# A nanobody against a bAvd-like domain-containing protein

The surface this nanobody covers on its target, a bAvd-like domain-containing protein from the Parcubacteria group, is mostly helical. Tyrosines and isoleucines form a hydrophobic patch, accompanied by charged side chains and a short loop bearing a lysine. Every structure here is computed, so read each effect on binding as a prediction, not a measurement.

Target: MAHKVCEFYKKIYLISPKIPKKDRFGIYLKIENICLEIINLVITASLETKNNKLPILNSARIKIEVLKRLIRIAYELNIIGKKYIILESDLQEISKMANGWIKYLR

Starting nanobody: QVQLQESGGGLVEAGGSLRLSCLGSGLEKKIGLTGWFRQAPGKEREFVASIIMSGSNTNYADSVKGRFTISRDNAKNTVYLQMSSLKPEDTAVYYCAGTEPDGTLVWGQGTQVTVSS

In silico complex, binder last:
């Protein structure tokens, strides 16, 4: 899971220079920051004791859903173009991994 | 909700060509941003190519650039993947994906492409 979120962040990072300043320091900055927060939560959950993992992963799942929505808004505003389909595909897989990990711990 | 149906897969010798089709149907809605993905046995699904609704902008994975061409016919609500110079490593199930108006990604059932050496 952590590897997949890191690879997603790299894709977001490489798109950033092509984005106009208004959007780069607005919605796109928020996209980047929430992605880094998800990476933090996923790594923290991997290092925690079993009883402490579930609350951390629930926080990551919520942020993943927010990230999916922000990526969709960026697409609707034409900030992200043809690469949207790649990013959305990755987010579907990341969401599936998070839900699977939560299900395993229950 | 848009439904996607792939066709055109099959068995082909290395160096050969195939054309895949992705037909969109349901509720008179046109498919928007559309792409092809593939998944080989034991591997993660990977991006192949995408095309925006107007057809004017395309994107390709490095592994297929120069060999594959994505196109669309909006009158038929169909997206095509012309595959040329096929290699054994192109063997996979090919999936069409398209966007609904709300941005949700919809997937087809997949079509098998097998490239023999």
């Amino acid at each position: 899971m952590a590897h997949k979120v890191c690879e997603f962040y790299k894709k977001i990072y490489l798109i950033s220079p092509k984005i106009p300043k208004k959007d780069r320091f607005g919605i796109y900055l928020k996209i980047e920051n929430i992605c880094l927060e998800i990476i933090n939560l996923v790594i923290t959950a991997s290092l925690e004791t079993k009883n402490n993992k579930l609350p951390i992963l629930n926080s990551a799942r919520i942020k993943i859903e927010v990230l999916k929505r922000l990526i969709r808004i960026a697409y609707e505003l034409n900030i992200i173009g043809k690469k949207y389909i790649i990013l959305e595909s990755d987010l579907q897989e990341i969401s599936k991994m998070a839900n699977g990990w939560i299900k395993y711990l229950r | 909700q848009v439904q996607l149906q792939e066709s055109g897969g099959g068995l082909v010798e290395a160096g050969g060509s195939l054309r895949l089709s992705c037909l969109g149907s349901g509720l008179e809605k046109k498919i928007g941003l559309t792409g092809w993905f593939r998944q080989a046995p034991g591997k993660e699904r990977e991006f192949v190519a995408s095309i925006i609704m107007s057809g004017s902008n395309t994107n390709y994975a490095d592994s297929v650039k120069g060999r594959f061409t994505i196109s669309r016919d909006n009158a038929k609500n169909t997206v095509y993947l012309q595959m040329s110079s096929l290699k054994p490593e192109d063997t996979a199930v090919y999936y069409c994906a398209g966007t609904e108006p709300d941005g949700t990604l919809v997937w087809g059932q997949g079509t098998q492409v097998t490239v023999s050496s």

Numbering runs sequentially along each chain, without an antibody scheme. The binder's CDR2 meets target Lys82, while CDR1, CDR3 and the framework surround target Ile85. Substitutions are always in the binder, and each design is compared with its parent, the best design so far.

## The target's loop and adjoining helix

Design 1 carries Leu33Gln+Asn57Glu. In CDR1, Leu33 rests against target Tyr75, Lys82, Tyr84 and Ile85; in CDR2, Asn57 hydrogen-bonds to Lys82. Upon these substitutions, the complex is predicted to form far more readily, and this becomes the parent. Gln33 hydrogen-bonds to the backbone of target Gly81 and Ile85, whereas Glu57 only grazes Lys82. An amide can satisfy backbone groups that leucine cannot, a plausible reason, although neither change is tested alone.

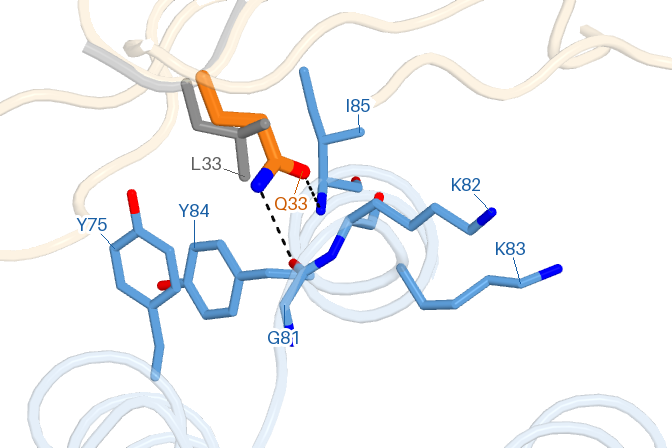
Leu33Gln near target Gly81 and Ile85, with the old side chain gray, the new one orange and target residues blue. Only one of the repeated predictions is pictured each time, with dashes for its possible hydrogen bonds; a bond that most other predictions lack is treated as absent in the text.

Design 2, Lys29Ser+Gln33Ile, replaces that glutamine and a CDR1 lysine with no lasting target contact. Swapping these in is expected to leave a far weaker binder. No reliable placement emerges. Isoleucine cannot make the side-chain hydrogen bonds, which may be part of the cause.

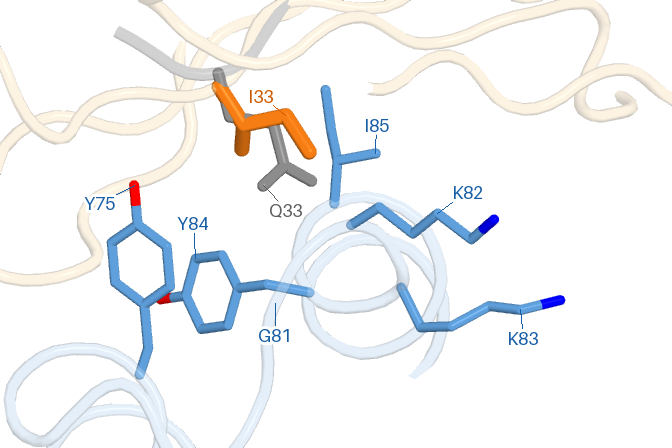
Gln33Ile overlaid on the parent's pose, near target Gly81 and Ile85.

Design 3 is Asn59Leu+Leu105Lys. Asn59 in CDR2 touches target Lys82, and Leu105 in CDR3 lies across target Ile85, Glu88, Ser89 and Gln92. Relative to the parent, the pair greatly weakens the predicted association. The arrangement is uncertain, but burying lysine's charge where leucine fits could be costly.

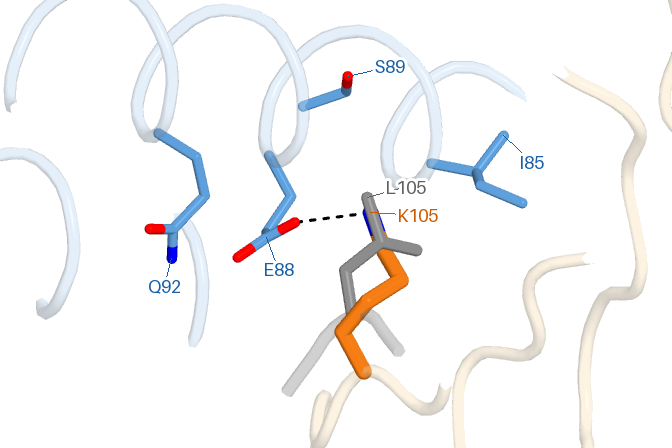
Leu105Lys beside target Ile85, Glu88, Ser89 and Gln92.

## Around target Tyr84 and Ile85

Design 4 brings Thr34Ala+Gly103His. Thr34 in CDR1 brushes target Ile85, and Gly103 in CDR3 makes a backbone hydrogen bond to target Tyr84. As I read the prediction, this is a gain for binding, and both substitutions are carried forward. His103 keeps the bond and adds contacts with target Arg72, Tyr75 and Glu76, probably filling space that glycine leaves empty. Ala34 stays peripheral, while binder Glu57 gains a salt bridge to target Lys82.

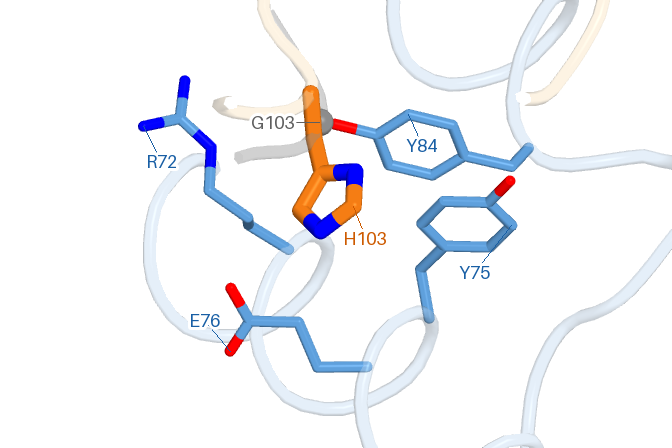
Gly103His among target Arg72, Tyr75, Glu76 and Tyr84.

Design 5, Ile52Pro+His103Tyr, changes that histidine and a CDR2 isoleucine leaning on target Lys82. With this pair, predicted binding suffers badly, and the complex cannot be modeled with confidence. Proline may distort CDR2, or tyrosine may be too large for the histidine's place.

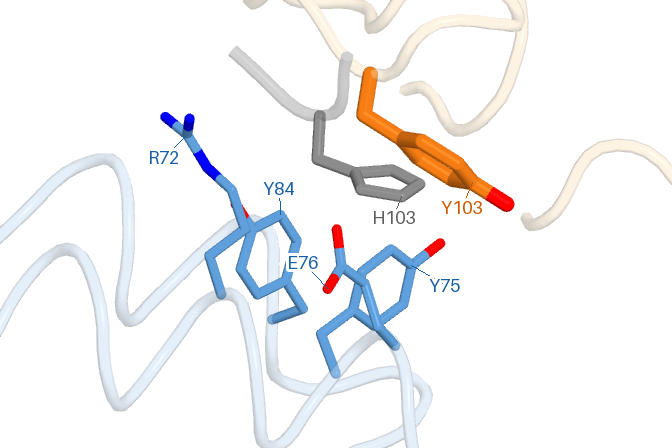
His103Tyr overlaid on the parent's pose, by target Arg72, Tyr75, Glu76 and Tyr84.

Design 6, Gln33Leu+Gly35Leu, replaces the backbone-binding glutamine and a CDR1 glycine that skims target Ile85. With both leucines in place, computed binding falls sharply. The new contacts are unknown; lost hydrogen bonds and crowding at position 35 are both plausible causes.

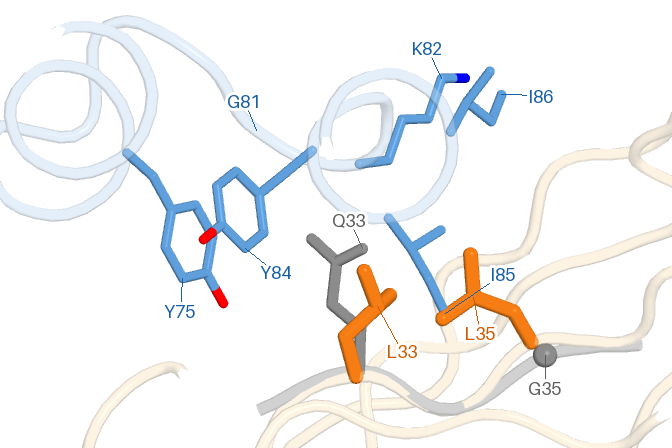
Gln33Leu+Gly35Leu overlaid on the parent's pose, near target Gly81, Ile85 and Ile86.

Design 7 is Thr58Glu+Leu105Ser. Thr58 in CDR2 scarcely reaches target Lys82, while Leu105 covers the target helix. The swap is predicted to leave a much weaker binder, with no dependable pose. Serine is probably too small and polar to replace leucine.

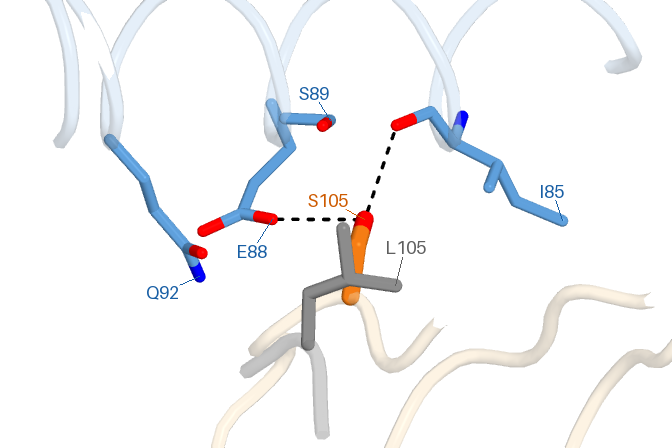
Leu105Ser beside target Ile85, Glu88, Ser89 and Gln92.

## CDR1 and the target backbone

Design 8 combines Gln33Ile+Ala34Asn. Gln33 bonds to the backbone of target Gly81 and Ile85, and Ala34 grazes Ile85. Compared with the parent, the modeled association weakens. Ile33 settles against target Tyr75, Tyr84 and Ile85, Asn34 remains marginal, and binder Glu57 loses its salt bridge. Hydrophobic contact apparently does not repay the missing polar bonds.

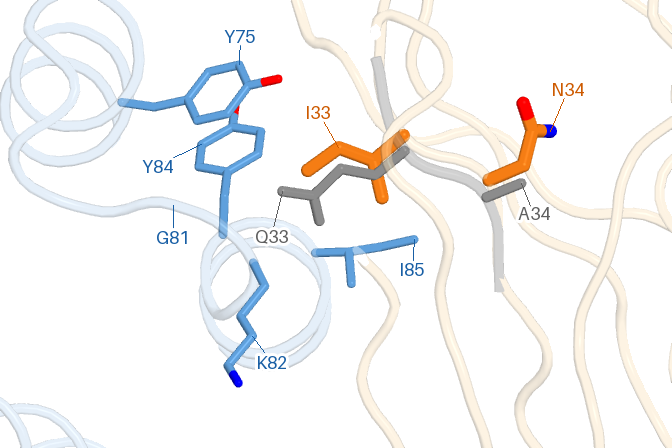
Gln33Ile+Ala34Asn near target Tyr75, Tyr84 and Ile85.

Design 9, Gln33Ile+Glu100Thr, replaces the same glutamine along with a CDR3 glutamate lacking a steady target partner. I read the prediction as a loss for binding. Ile33 touches target Tyr75 and Ile85, Thr100 finds no partner either, and binder Ile52 loses contact with target Lys82. The missing glutamine bonds are again the likely cause.

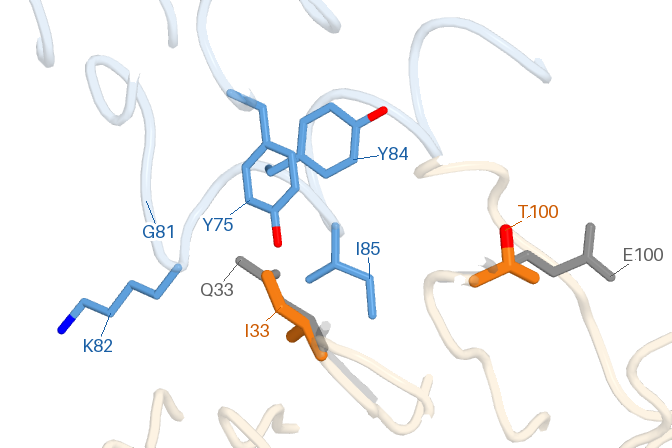
Gln33Ile+Glu100Thr with target Tyr75, Gly81 and Ile85.

Design 10, Gln33Glu+Thr104Arg, exchanges the glutamine's amide for a carboxylate and alters a CDR3 threonine that brushes target Arg72. Here predicted binding suffers. Glu33 merely rests on target Ile85 and Arg104 stays peripheral, although binder Arg45 gains a salt bridge to target Glu93. Glutamate has glutamine's shape but cannot donate hydrogen bonds, suggesting that the amide matters.

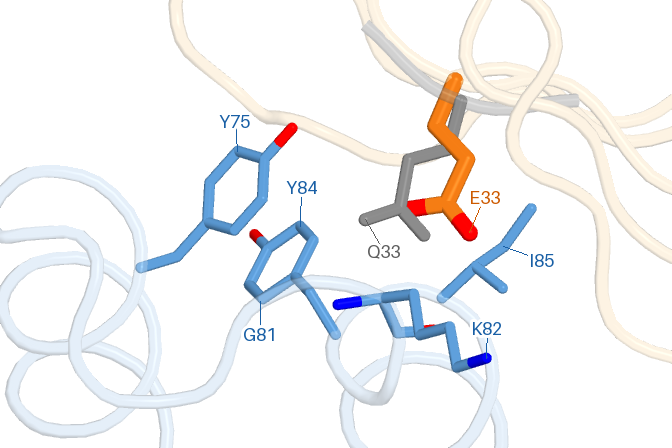
Gln33Glu near target Gly81, Lys82 and Ile85.

## CDR3 along the target helix

Design 11 is Asp102Asn+Leu105Ala. Asp102 hardly meets target Arg72, whereas Leu105 spans target Ile85, Glu88, Ser89 and Gln92. With these changes in place, predicted binding drops steeply. No trustworthy pose results, but alanine would presumably leave much of that surface uncovered.

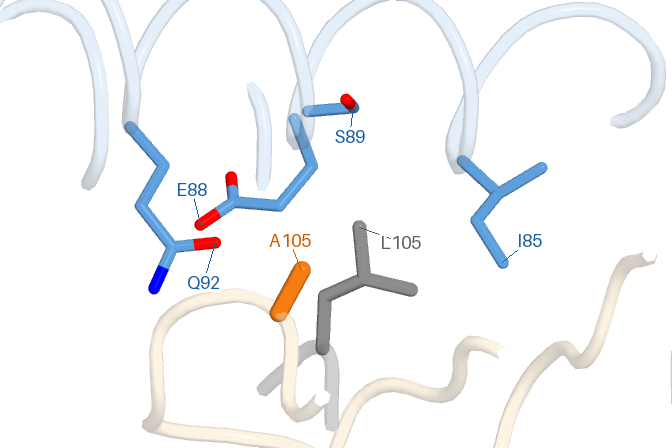
Leu105Ala beside target Ile85, Glu88, Ser89 and Gln92.

Design 12, Asn59Arg+Leu105Val, changes the same leucine and the asparagine against target Lys82. Upon these substitutions, the complex is expected to form far less readily, and its geometry is unresolved. Valine may lack leucine's reach, or the arginine may repel Lys82.

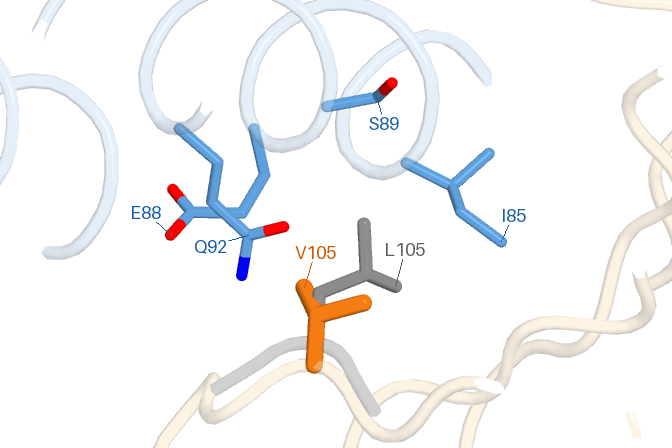
Leu105Val overlaid on the parent's pose, by target Ile85, Glu88, Ser89 and Gln92.

Design 13, Gly32Ala+Leu105Ser, alters the helix-covering leucine and a CDR1 glycine without stable target contact. Swapping these in leaves a far weaker predicted binder that cannot be placed reliably. Serine now fares poorly with different partners, which points toward the missing leucine.

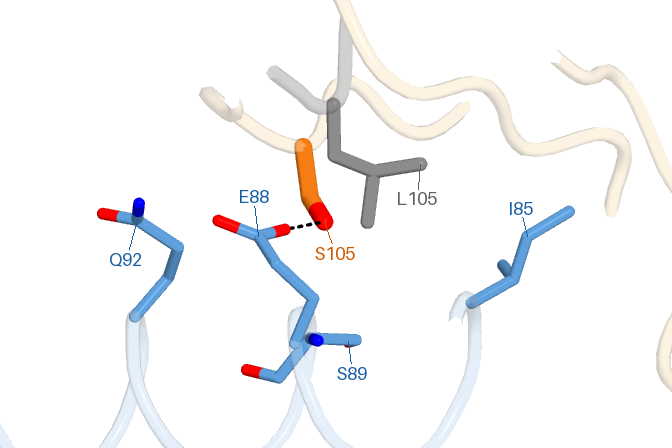
Leu105Ser with target Ile85, Glu88, Ser89 and Gln92.

Design 14 carries Thr99Ala+Leu105Asn. In CDR3, Thr99 sits against target Tyr84, and Leu105 lies further along the same helix. Relative to the parent, the computed association is greatly weakened. With no clear pose, we can only infer that both changes remove useful packing.

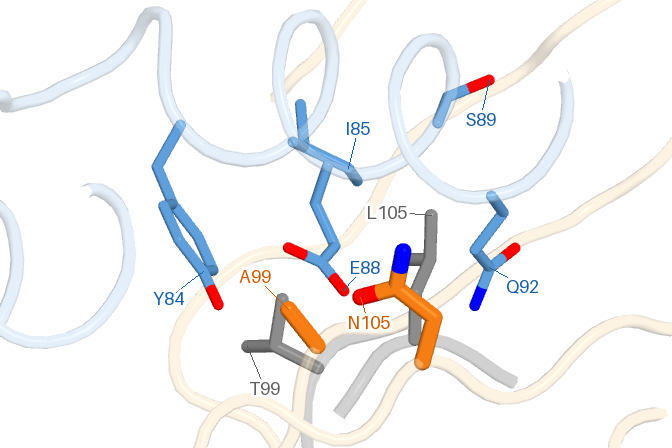
Thr99Ala+Leu105Asn overlaid on the parent's pose, near target Tyr84, Ile85 and Gln92.

## From target Arg72 to Ile86

Design 15 is Gly32Tyr+Asp102Asn. Gly32 has no steady partner, and Asp102 grazes target Arg72. The way I see it, this is a non-event for predicted binding, and the parent stays. Tyr32 contacts target Tyr75, Glu76 and Tyr84 and hydrogen-bonds to Glu76. However, binder His103 loses Tyr75 and Glu76, and binder Glu57 loses its salt bridge, so gains and losses may cancel.

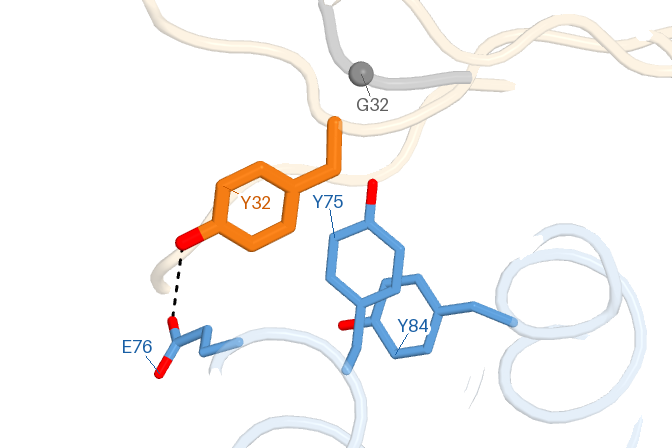
Gly32Tyr beside target Tyr75, Glu76 and Tyr84.

Design 16, Ala34Asp+Thr104Arg, changes residues that lightly touch target Ile85 and Arg72, respectively. For this pair, modeled binding suffers. Asp34 still skims Ile85, and Arg104 just reaches target Glu88. Binder His103 gains a hydrogen bond to target Glu76, but target Lys82 loses its packing with binder Ile52 and its salt bridge with Glu57. A charge at position 34 may unsettle the neighboring CDR2.

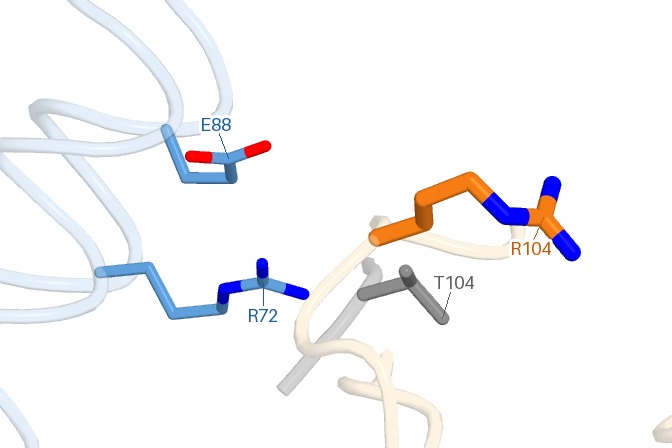
Thr104Arg with target Arg72 and Glu88.

Design 17 is Thr99Ile+Thr104Arg. Thr99 rests on target Tyr84, and Thr104 brushes target Arg72. With both substitutions in place, predicted binding rises, giving a new parent. Ile99 reaches target Ile85 as well as Tyr84, Arg104 remains marginal, and binder Arg45 gains the salt bridge to target Glu93. Because Arg104 also appears in weaker designs, isoleucine's hydrophobic fit is a reasonable explanation, though it is not isolated.

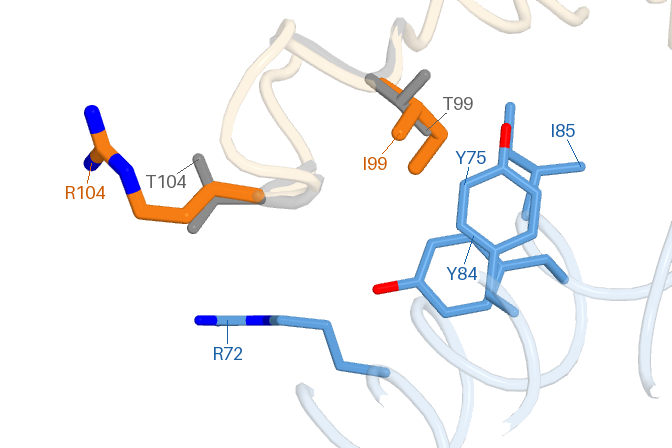
Thr99Ile+Thr104Arg near target Arg72, Tyr84 and Ile85.

Design 18 brings Ala34Arg+Ser50Phe. Ala34 grazes target Ile85, and Ser50 in CDR2 skims target Lys82 and Ile85. Upon this change, the complex is predicted to form far less readily. Phe50 presses on target Lys82, Ile85 and Ile86, while binder Ile52 and Asn59 lose Lys82. The ring may displace them, or Arg34, still hardly touching the target, may fit poorly.

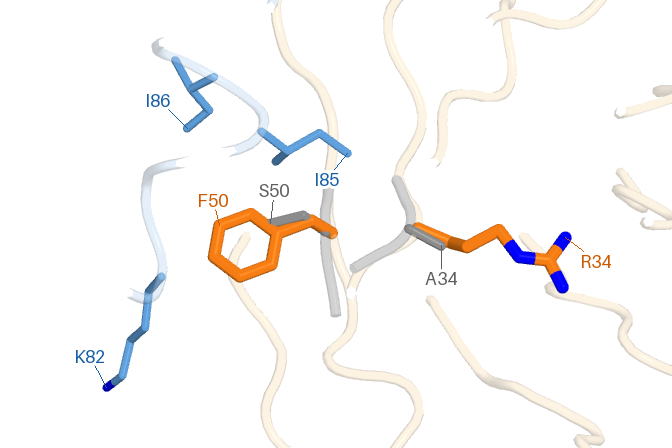
Ala34Arg+Ser50Phe near target Lys82, Ile85 and Ile86.

## The whole interface

The best design is design 17, which carries Leu33Gln+Thr34Ala+Asn57Glu+Thr99Ile+Gly103His+Thr104Arg. It is predicted to bind far better than the starting nanobody, with moderate confidence in the modeled interface.

Final nanobody: QVQLQESGGGLVEAGGSLRLSCLGSGLEKKIGQAGWFRQAPGKEREFVASIIMSGSETNYADSVKGRFTISRDNAKNTVYLQMSSLKPEDTAVYYCAGIEPDHRLVWGQGTQVTVSS

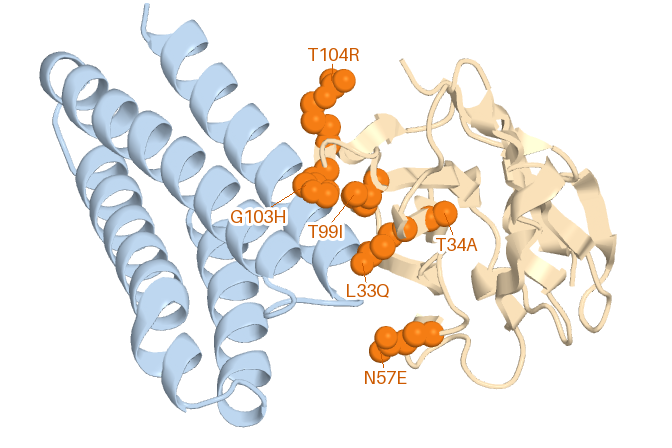
The final complex, with the target pale blue, the binder pale orange and side chains that differ from the start as orange spheres.

The predictions favor a binder that surrounds target Tyr84 and Ile85 with hydrophobic side chains while satisfying nearby polar groups. That means leucine at binder position 105, isoleucine at 99, a glutamine amide at 33 for the target backbone, and histidine at 103 reaching target Tyr75 and Glu76. Because substitutions come in pairs, these individual preferences remain inferences.

Around this center, binder Ile52, Glu57 and Asn59 hold target Lys82 through packing and opposite charge. The framework's Phe37, Phe47 and Trp107 cover the helix, and its Glu44 and Arg45 pair with target Lys4 and Glu93, although no design varies these framework positions.

The predictions disfavor shorter or polar replacements for binder Leu105, hydrophobic or acidic residues at 33, and designs with larger polar or charged residues at 34. They also give little reason to add a bulky ring when its new contacts come at the expense of existing ones.